The binder covers a mostly helical surface of a histidine kinase from Gammaproteobacteria, where nonpolar side chains lie among many acidic ones. The sequence shown may be just one domain of that protein.

Target: MSEHQHIDHDALAELRDVMEDEFVILVNTFLQDADDRLEQLRAGAASEDAEEVRKMAHSFKGSCINIGAPELAERCRTAEQRGRYGDLSDIHDCISAIEAELGAVRQELAHFRDG

Starting minibinder, 94 residues: MEEEEEEEILKRLKEIVIEKFRKARKKLMKKVDNDDGDDLFDEIREFILEKLEKRLKRLEGAGAGEEEIERIVERLIRLFIFMIERRVREKKKR

Structure prediction before any mutation:
Amino acid sequence: MSEHQHIDHDALAELRDVMEDEFVILVNTFLQDADDRLEQLRAGAASEDAEEVRKMAHSFKGSCINIGAPELAERCRTAEQRGRYGDLSDIHDCISAIEAELGAVRQELAHFRDG
Amino acid sequence: MEEEEEEEILKRLKEIVIEKFRKARKKLMKKVDNDDGDDLFDEIREFILEKLEKRLKRLEGAGAGEEEIERIVERLIRLFIFMIERRVREKKKR
């Protein structure tokens, strides 16, 4: 039933155990950075700047992988591919998919941060 | 016997941490025009080394393998470098 798991619970539990008090700072930093990158993706799409979309999506994908958000990372990879090949015809759909998954990831990370 | 094996693993992992941080510090310092990043790198490196040693001792009884610990260490390094780079970017925006 959790085939579309938003966060990697085991990987996050490892981080929380090791980082102790600093884990809250990491989660908040990731979420703030994710919001900034989402806005940068929107700006790149609006200006039809495929290279900017590629760069922001690539960087965002990396941080998603490291925090343990695999579906969010996959959606970033899709946006990265669009920028890489210069085909932004569906980029707003890609960004909407990223935004929706980020919302789910935020909820689950908040539970880990507060639990 | 297990304590000697753990100590050797810890030494190898510490060397990996030190080397990766040395490389990351050089790369970031090319972009930063003050010493605040350098001090932060040192503090985070020591934090990671301390947590690694503590984690290794706790995992001895759980049977965690060396590969698992290396994976955790690499992930921690990547995440802390991410945090440092963001902090540096925010200072440059001022």
């Amino acid at each position: 039933m959790s085939e579309h798991q938003h966060i990697d619970h085991d990987a996050l539990a490892e981080l929380r155990d090791v980082m102790e008090d600093e884990f809250v700072i990491l989660v908040n930093t990731f979420l703030q950075d994710a919001d900034d990158r989402l806005e940068q993706l929107r700006a790149g799409a609006a200006s039809e700047d495929a290279e900017e979309v590629r760069k922001m999506a690539h960087s965002f994908k990396g941080s998603c992988i490291n925090i343990g958000a695999p579906e969010l990372a996959e959606r970033c990879r899709t946006a990265e591919q669009r920028g890489r090949y210069g085909d932004l015809s569906d980029i707003h759909d890609c960004i909407s998919a990223i935004e929706a998954e980020l919302g789910a990831v935020r909820q689950e990370l908040a539970h880990f941060r507060d639990g | 016997m297990e304590e000697e094996e753990e100590e050797e693993i810890l030494k190898r992992l510490k060397e990996i941490v030190i080397e990766k941080f040395r490389k990351a510090r050089k790369k970031l310092m090319k972009k930063v025009d003050n010493d605040d990043g350098d001090d932060l790198f040192d503090e985070i490196r020591e934090f990671i080394l301390e947590k690694l040693e503590k984690r290794l001792k706790r995992l001895e009884g759980a049977g965690a393998g060396e590969e698992e610990i290396e994976r955790i260490v690499e992930r921690l390094i990547r995440l802390f470098i991410f945090m440092i780079e963001r902090r540096v970017r925010e200072k440059k925006k001022r």

Structures and outcomes alike are computed, so each verdict comes from a model rather than an experiment. Every swap is in the binder, and each variant is built on and compared with the reference, the best design so far.

Q: What does R58Q/R75N do to the starting design?

A: These arginines sit in binder helices 2 and 3, with unknown contacts because the starting design cannot be placed reliably on the target. Replacing them is predicted to impair binding. The variant's placement is also uncertain, so contacts offer no explanation. The start remains the reference.

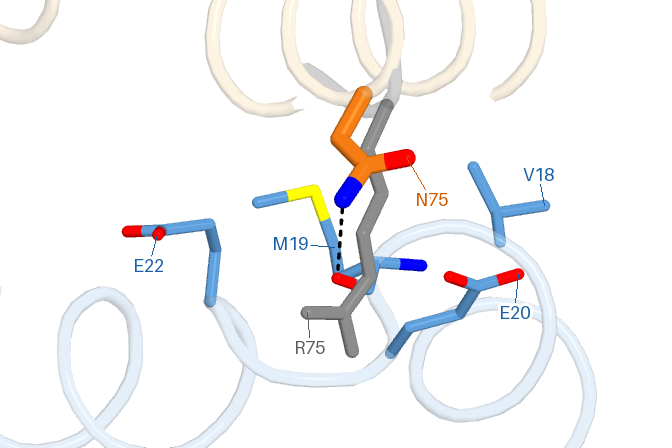
R75N near target V18, M19, E20 and E22, with the old binder laid onto the new pose (old side chain gray, new orange, target blue). Only one of the repeated predictions is pictured each time, with dashes for its possible hydrogen bonds; the description keeps to bonds found in a majority of the models.

Q: What about F80E, in helix 3?

A: The partners of F80 are likewise unknown. Predicted affinity rises, and F80E is carried forward. The binder now takes a well-defined position, although its E80 lies near the like charge of target E22, which does not explain the gain.

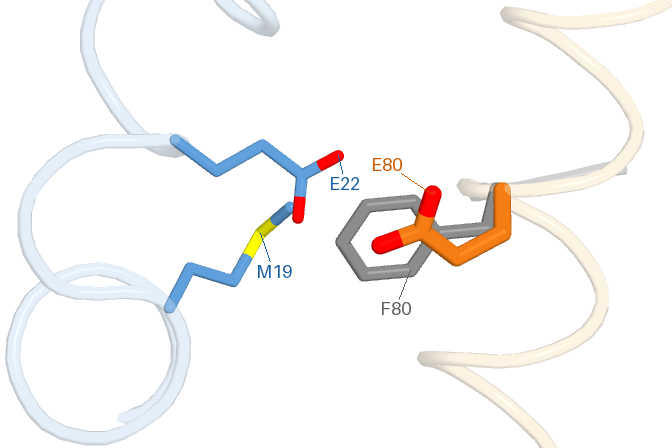
F80E beside target M19 and E22.

Q: How does L76S/E80P fare?

A: In helix 3, L76 rests against target L15, V18 and M19, while E80 is near target E22. The pair is predicted to destabilize the complex greatly, and no clear binding mode remains. Proline probably disrupts the helix, though its effect cannot be separated from the serine's.

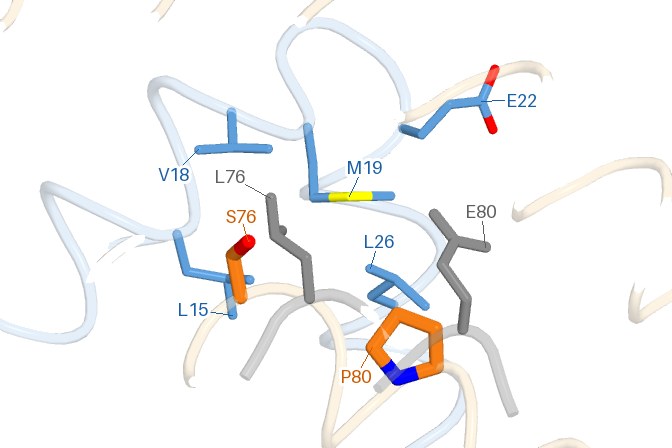
L76S/E80P with target L15, V18, M19, E22 and L26.

Q: What follows from E68A/R78Y/M83N, all in helix 3?

A: Binder E68 lies near target E14, R78 meets target N66, and M83 touches target E22, I25, L26 and T29. The variant is predicted to bind more weakly, and its placement is uncertain. Losing methionine's nonpolar contacts may contribute, but no swap is isolated.

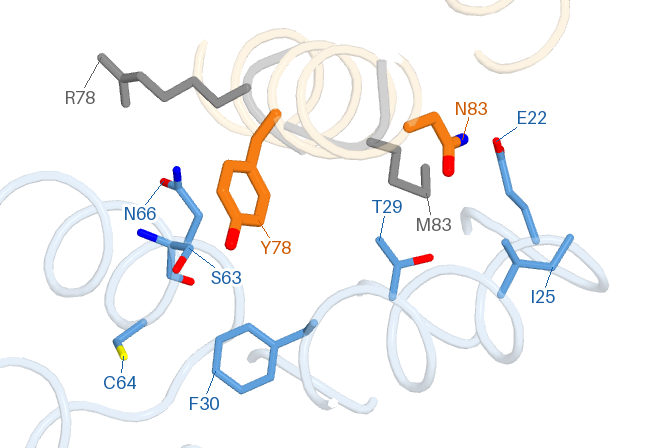
M83N and R78Y laid onto the earlier design's pose, near target E22, I25, T29, F30, S63 and N66.

Q: What happens with L79P?

A: From helix 3, L79 nestles against target L15, L26 and N66. Predicted affinity falls sharply, and the binder has no dependable position. Proline lacks both leucine's reach and the backbone hydrogen a helix needs, so packing and fold may both suffer.

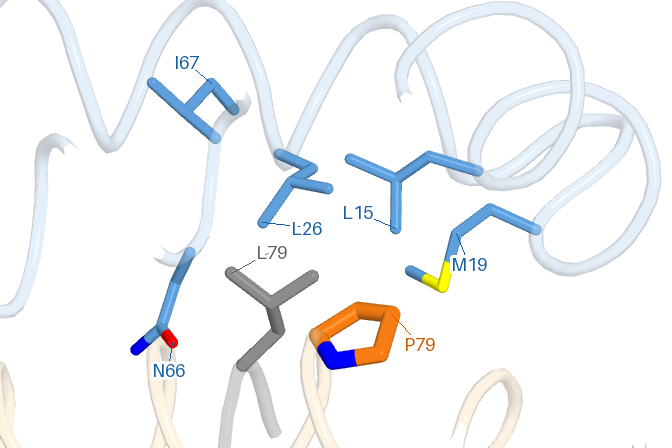
L79P among target L15, M19, L26, N66 and I67.

Q: And L79Y?

A: This replaces the same leucine between target L15, L26 and N66. The swap is predicted to be deleterious, leaving no trustworthy contacts to inspect. Tyrosine's rigid ring and polar tip may fit poorly between the target's leucines.

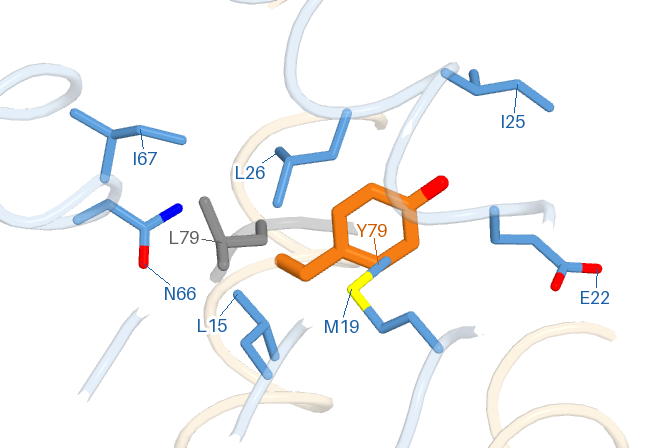
L79Y with target L15, M19, L26, N66 and I67.

Q: What is the effect of K51G/R58V/R75E?

A: In helix 2, K51 grazes target E22 and R58 forms a salt bridge with target E20. Binder R75 hydrogen-bonds to the target backbone at A11, N66 and I67, touches target A11 and L15, and pairs with target E14. The combination is predicted to impair binding severely, with no settled arrangement. Removing three positive charges and adding a negative one plausibly suits this acidic surface badly.

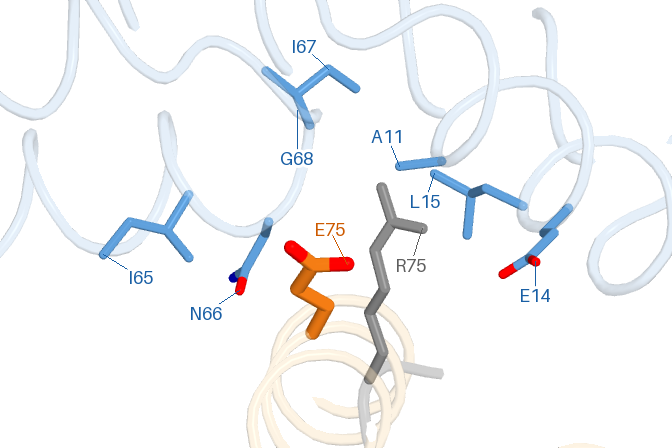
R75E near target A11, E14, L15, N66 and I67.

Q: How does M83Y compare?

A: Binder M83 lies across target E22, I25, L26 and T29. Tyrosine there is predicted to destabilize the complex, and the docking becomes unclear. A flexible methionine may follow this surface better than a bulky ring can.

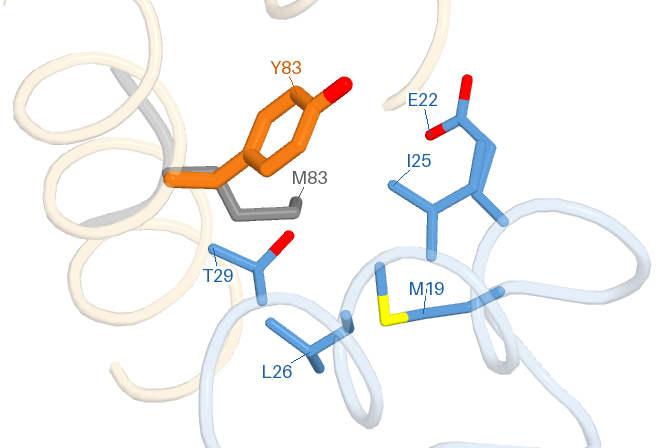
M83Y beside target M19, E22, I25, L26 and T29.

Q: What comes of L76M/E80R?

A: Binder L76 contacts target L15, V18 and M19, and E80 neighbors target E22. The pair is predicted to be neutral and is not kept. Binder M76 retains only target V18, R80 forms a salt bridge with target E22, and R55 gains links to target E20 and the D17 backbone. New polar contacts may offset lost packing.

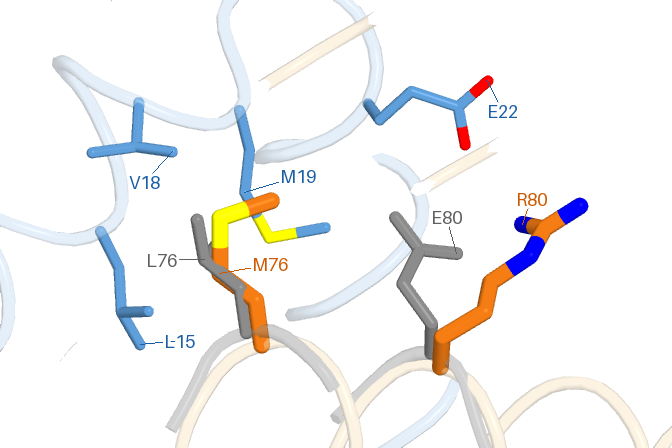
L76M/E80R with target L15, V18, M19 and E22.

Q: What does L79M do?

A: The leucine's partners are again target L15, L26 and N66. Predicted affinity is essentially unchanged, and the reference keeps leucine. Methionine reaches the same residues, suggesting that this site accepts a nonpolar, helix-friendly chain of about leucine's size.

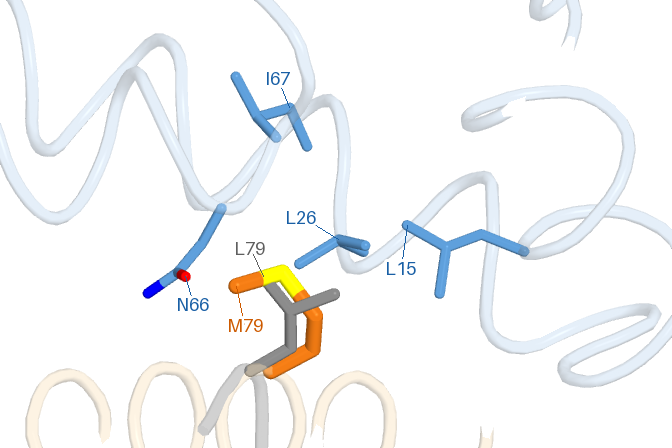
L79M among target L15, L26, N66 and I67.

Q: What about F82H?

A: In helix 3, F82 lies against target L26, T29, F30, D33 and S63. The variant is predicted to bind far more weakly and cannot be positioned reliably. Histidine is probably too polar for the patch around target L26 and F30.

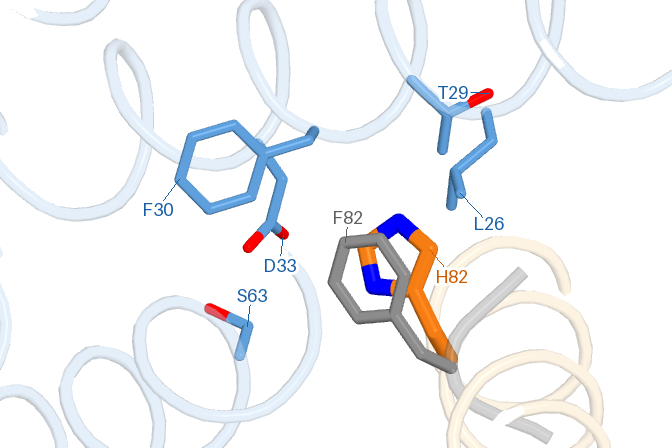
F82H laid onto the earlier design's pose, with target L26, T29, F30, D33 and S63.

Q: How does R55F/E80M/M83K fare?

A: From helix 2, R55 touches target V18 and M19, hydrogen-bonds to their backbone and pairs with target E22. Binder E80 is also near that glutamate, and M83 spans target E22, I25, L26 and T29. The set is predicted to be strongly deleterious. No reliable structure emerges, so the cause is unclear, though all three swaps alter the surroundings of target E22.

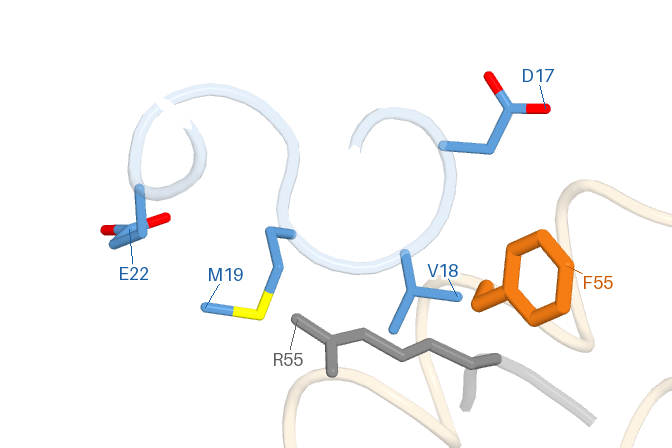
R55F near target D17, V18, M19 and E22.

Q: And R55F alone?

A: This removes the same arginine, with its backbone hydrogen bonds to target V18 and M19 and its salt bridge to target E22. The swap is predicted to improve binding and joins F80E in the reference. Binder F55 leans on target V18, while R75 loses its salt bridge to target E14. Covering the valine with a nonpolar ring seems to outweigh the lost polar contacts.

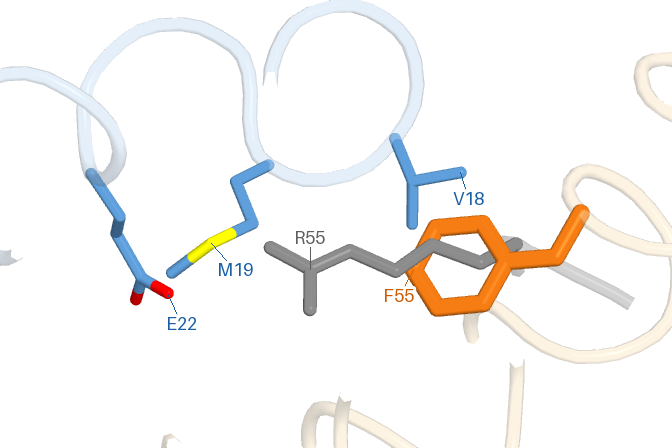
R55F beside target V18, M19 and E22.

Q: What happens with L52F?

A: In helix 2, L52 makes no consistent contact with the target. Predicted affinity falls. The phenylalanine finds no steady partner either, but binder K54 loses its salt bridge to target E20, so the larger ring may shift the helix.

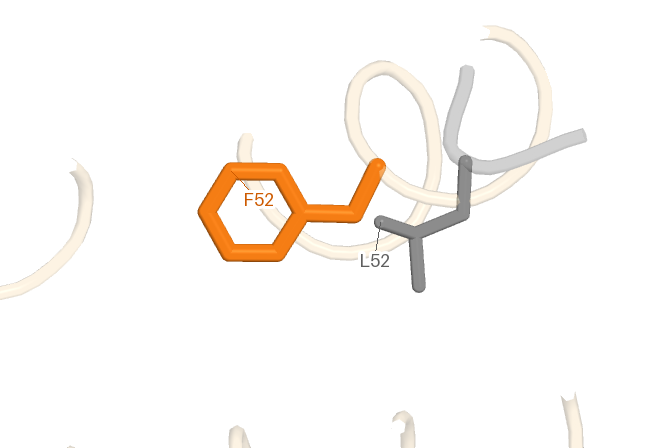
L52F, with no target residue close enough to be drawn.

Q: What is the effect of L76A/R86Y?

A: Binder L76 now touches target M19. Farther along helix 3, R86 lies against target T29, Q32 and D33 and forms salt bridges with target D33 and D36. The pair is predicted to stabilize the complex, and both swaps are kept. Binder A76 just brushes target L15 and V18, while Y86 covers target T29, Q32 and D33 and hydrogen-bonds to Q32. Binder E80, F82 and K93 gain contacts with target M19, L26 and D36, respectively. The helix may seat better, but neither swap can be credited alone.

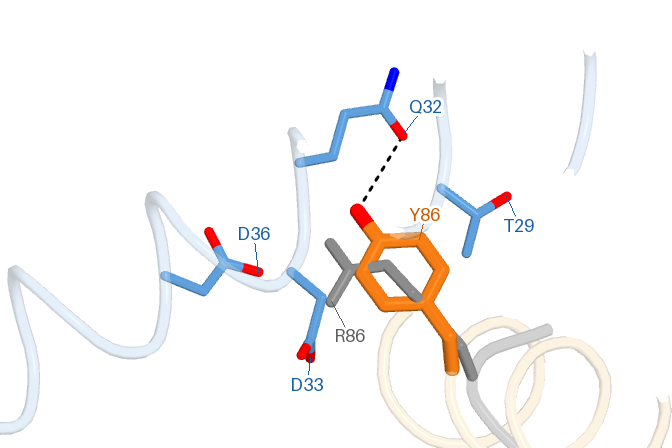
R86Y with target T29, Q32, D33 and D36.

Q: What does M83K do by itself?

A: In this reference, M83 rests on target I25, L26 and T29. Lysine is predicted to impair binding and is not kept. It preserves those contacts and adds a salt bridge and a backbone hydrogen bond to target E22, while binder I72 meets target V18. The contacts do not explain the loss, though partly burying a charge may be costly.

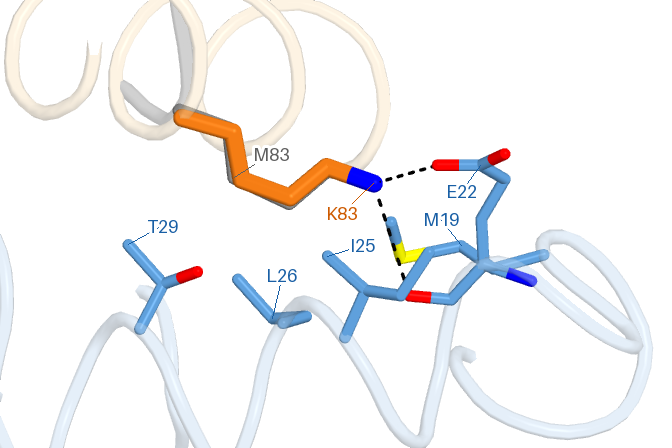
M83K near target M19, E22, I25, L26 and T29.

Q: How does E46A/F82L/M83K compare?

A: In helix 2, E46 has no regular target partner. Binder F82 touches target L26, T29, F30, D33 and S63, and M83 touches target I25, L26 and T29. The variant is predicted to bind more tightly and becomes the reference. Binder L82 contacts target D33, while K83 pairs with target E22 and touches target T29. Binder F47, F55 and L79 gain target E22, M19 and I67, respectively. Meanwhile, R75 leaves target L15, and R78 and Y86 lose hydrogen bonds to target N66 and Q32. A smaller residue at 82 may let the helices resettle, but that effect is not isolated.

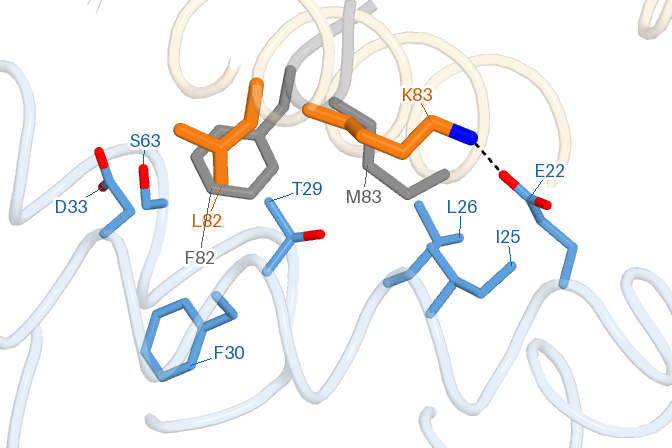
F82L and M83K with target E22, I25, L26, T29, F30, D33 and S63.

The best design overall carries E46A/R55F/L76A/F80E/F82L/M83K/R86Y and is predicted to bind far more tightly than the start, with a confidently modelled interface.

Final sequence: MEEEEEEEILKRLKEIVIEKFRKARKKLMKKVDNDDGDDLFDEIRAFILEKLEKFLKRLEGAGAGEEEIERIVERAIRLEILKIEYRVREKKKR

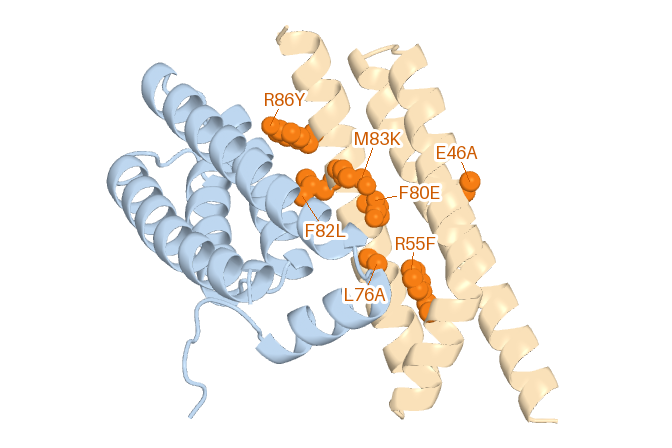
The whole final complex, with the target pale blue, the binder pale orange and side chains that differ from the start as orange spheres.

Against this target, the predictions favor a nonpolar center on binder helices 2 and 3. Position 79 suits leucine or methionine against target L15 and L26, and position 55 favors phenylalanine over arginine beside target V18. Position 82 appears to need a nonpolar residue, either phenylalanine or, alongside other swaps, leucine. Binder A76 and Y86 are favored as a pair, and E80 is preferred to phenylalanine despite its acidic neighbor. Position 83 depends on context: methionine beats tyrosine or lysine in single swaps, yet lysine is accepted with E46A/F82L.

Around that center, the favored design keeps positive side chains: K54 and R58 at target E20, R75 at the backbone of target A11 and N66, and R89 and K93 around target D33 and D36. The predictions argue against proline in helix 3, tyrosine at 79, histidine at 82, phenylalanine at 52, and removing R58 and R75 together. An extra salt bridge alone does not ensure higher predicted affinity.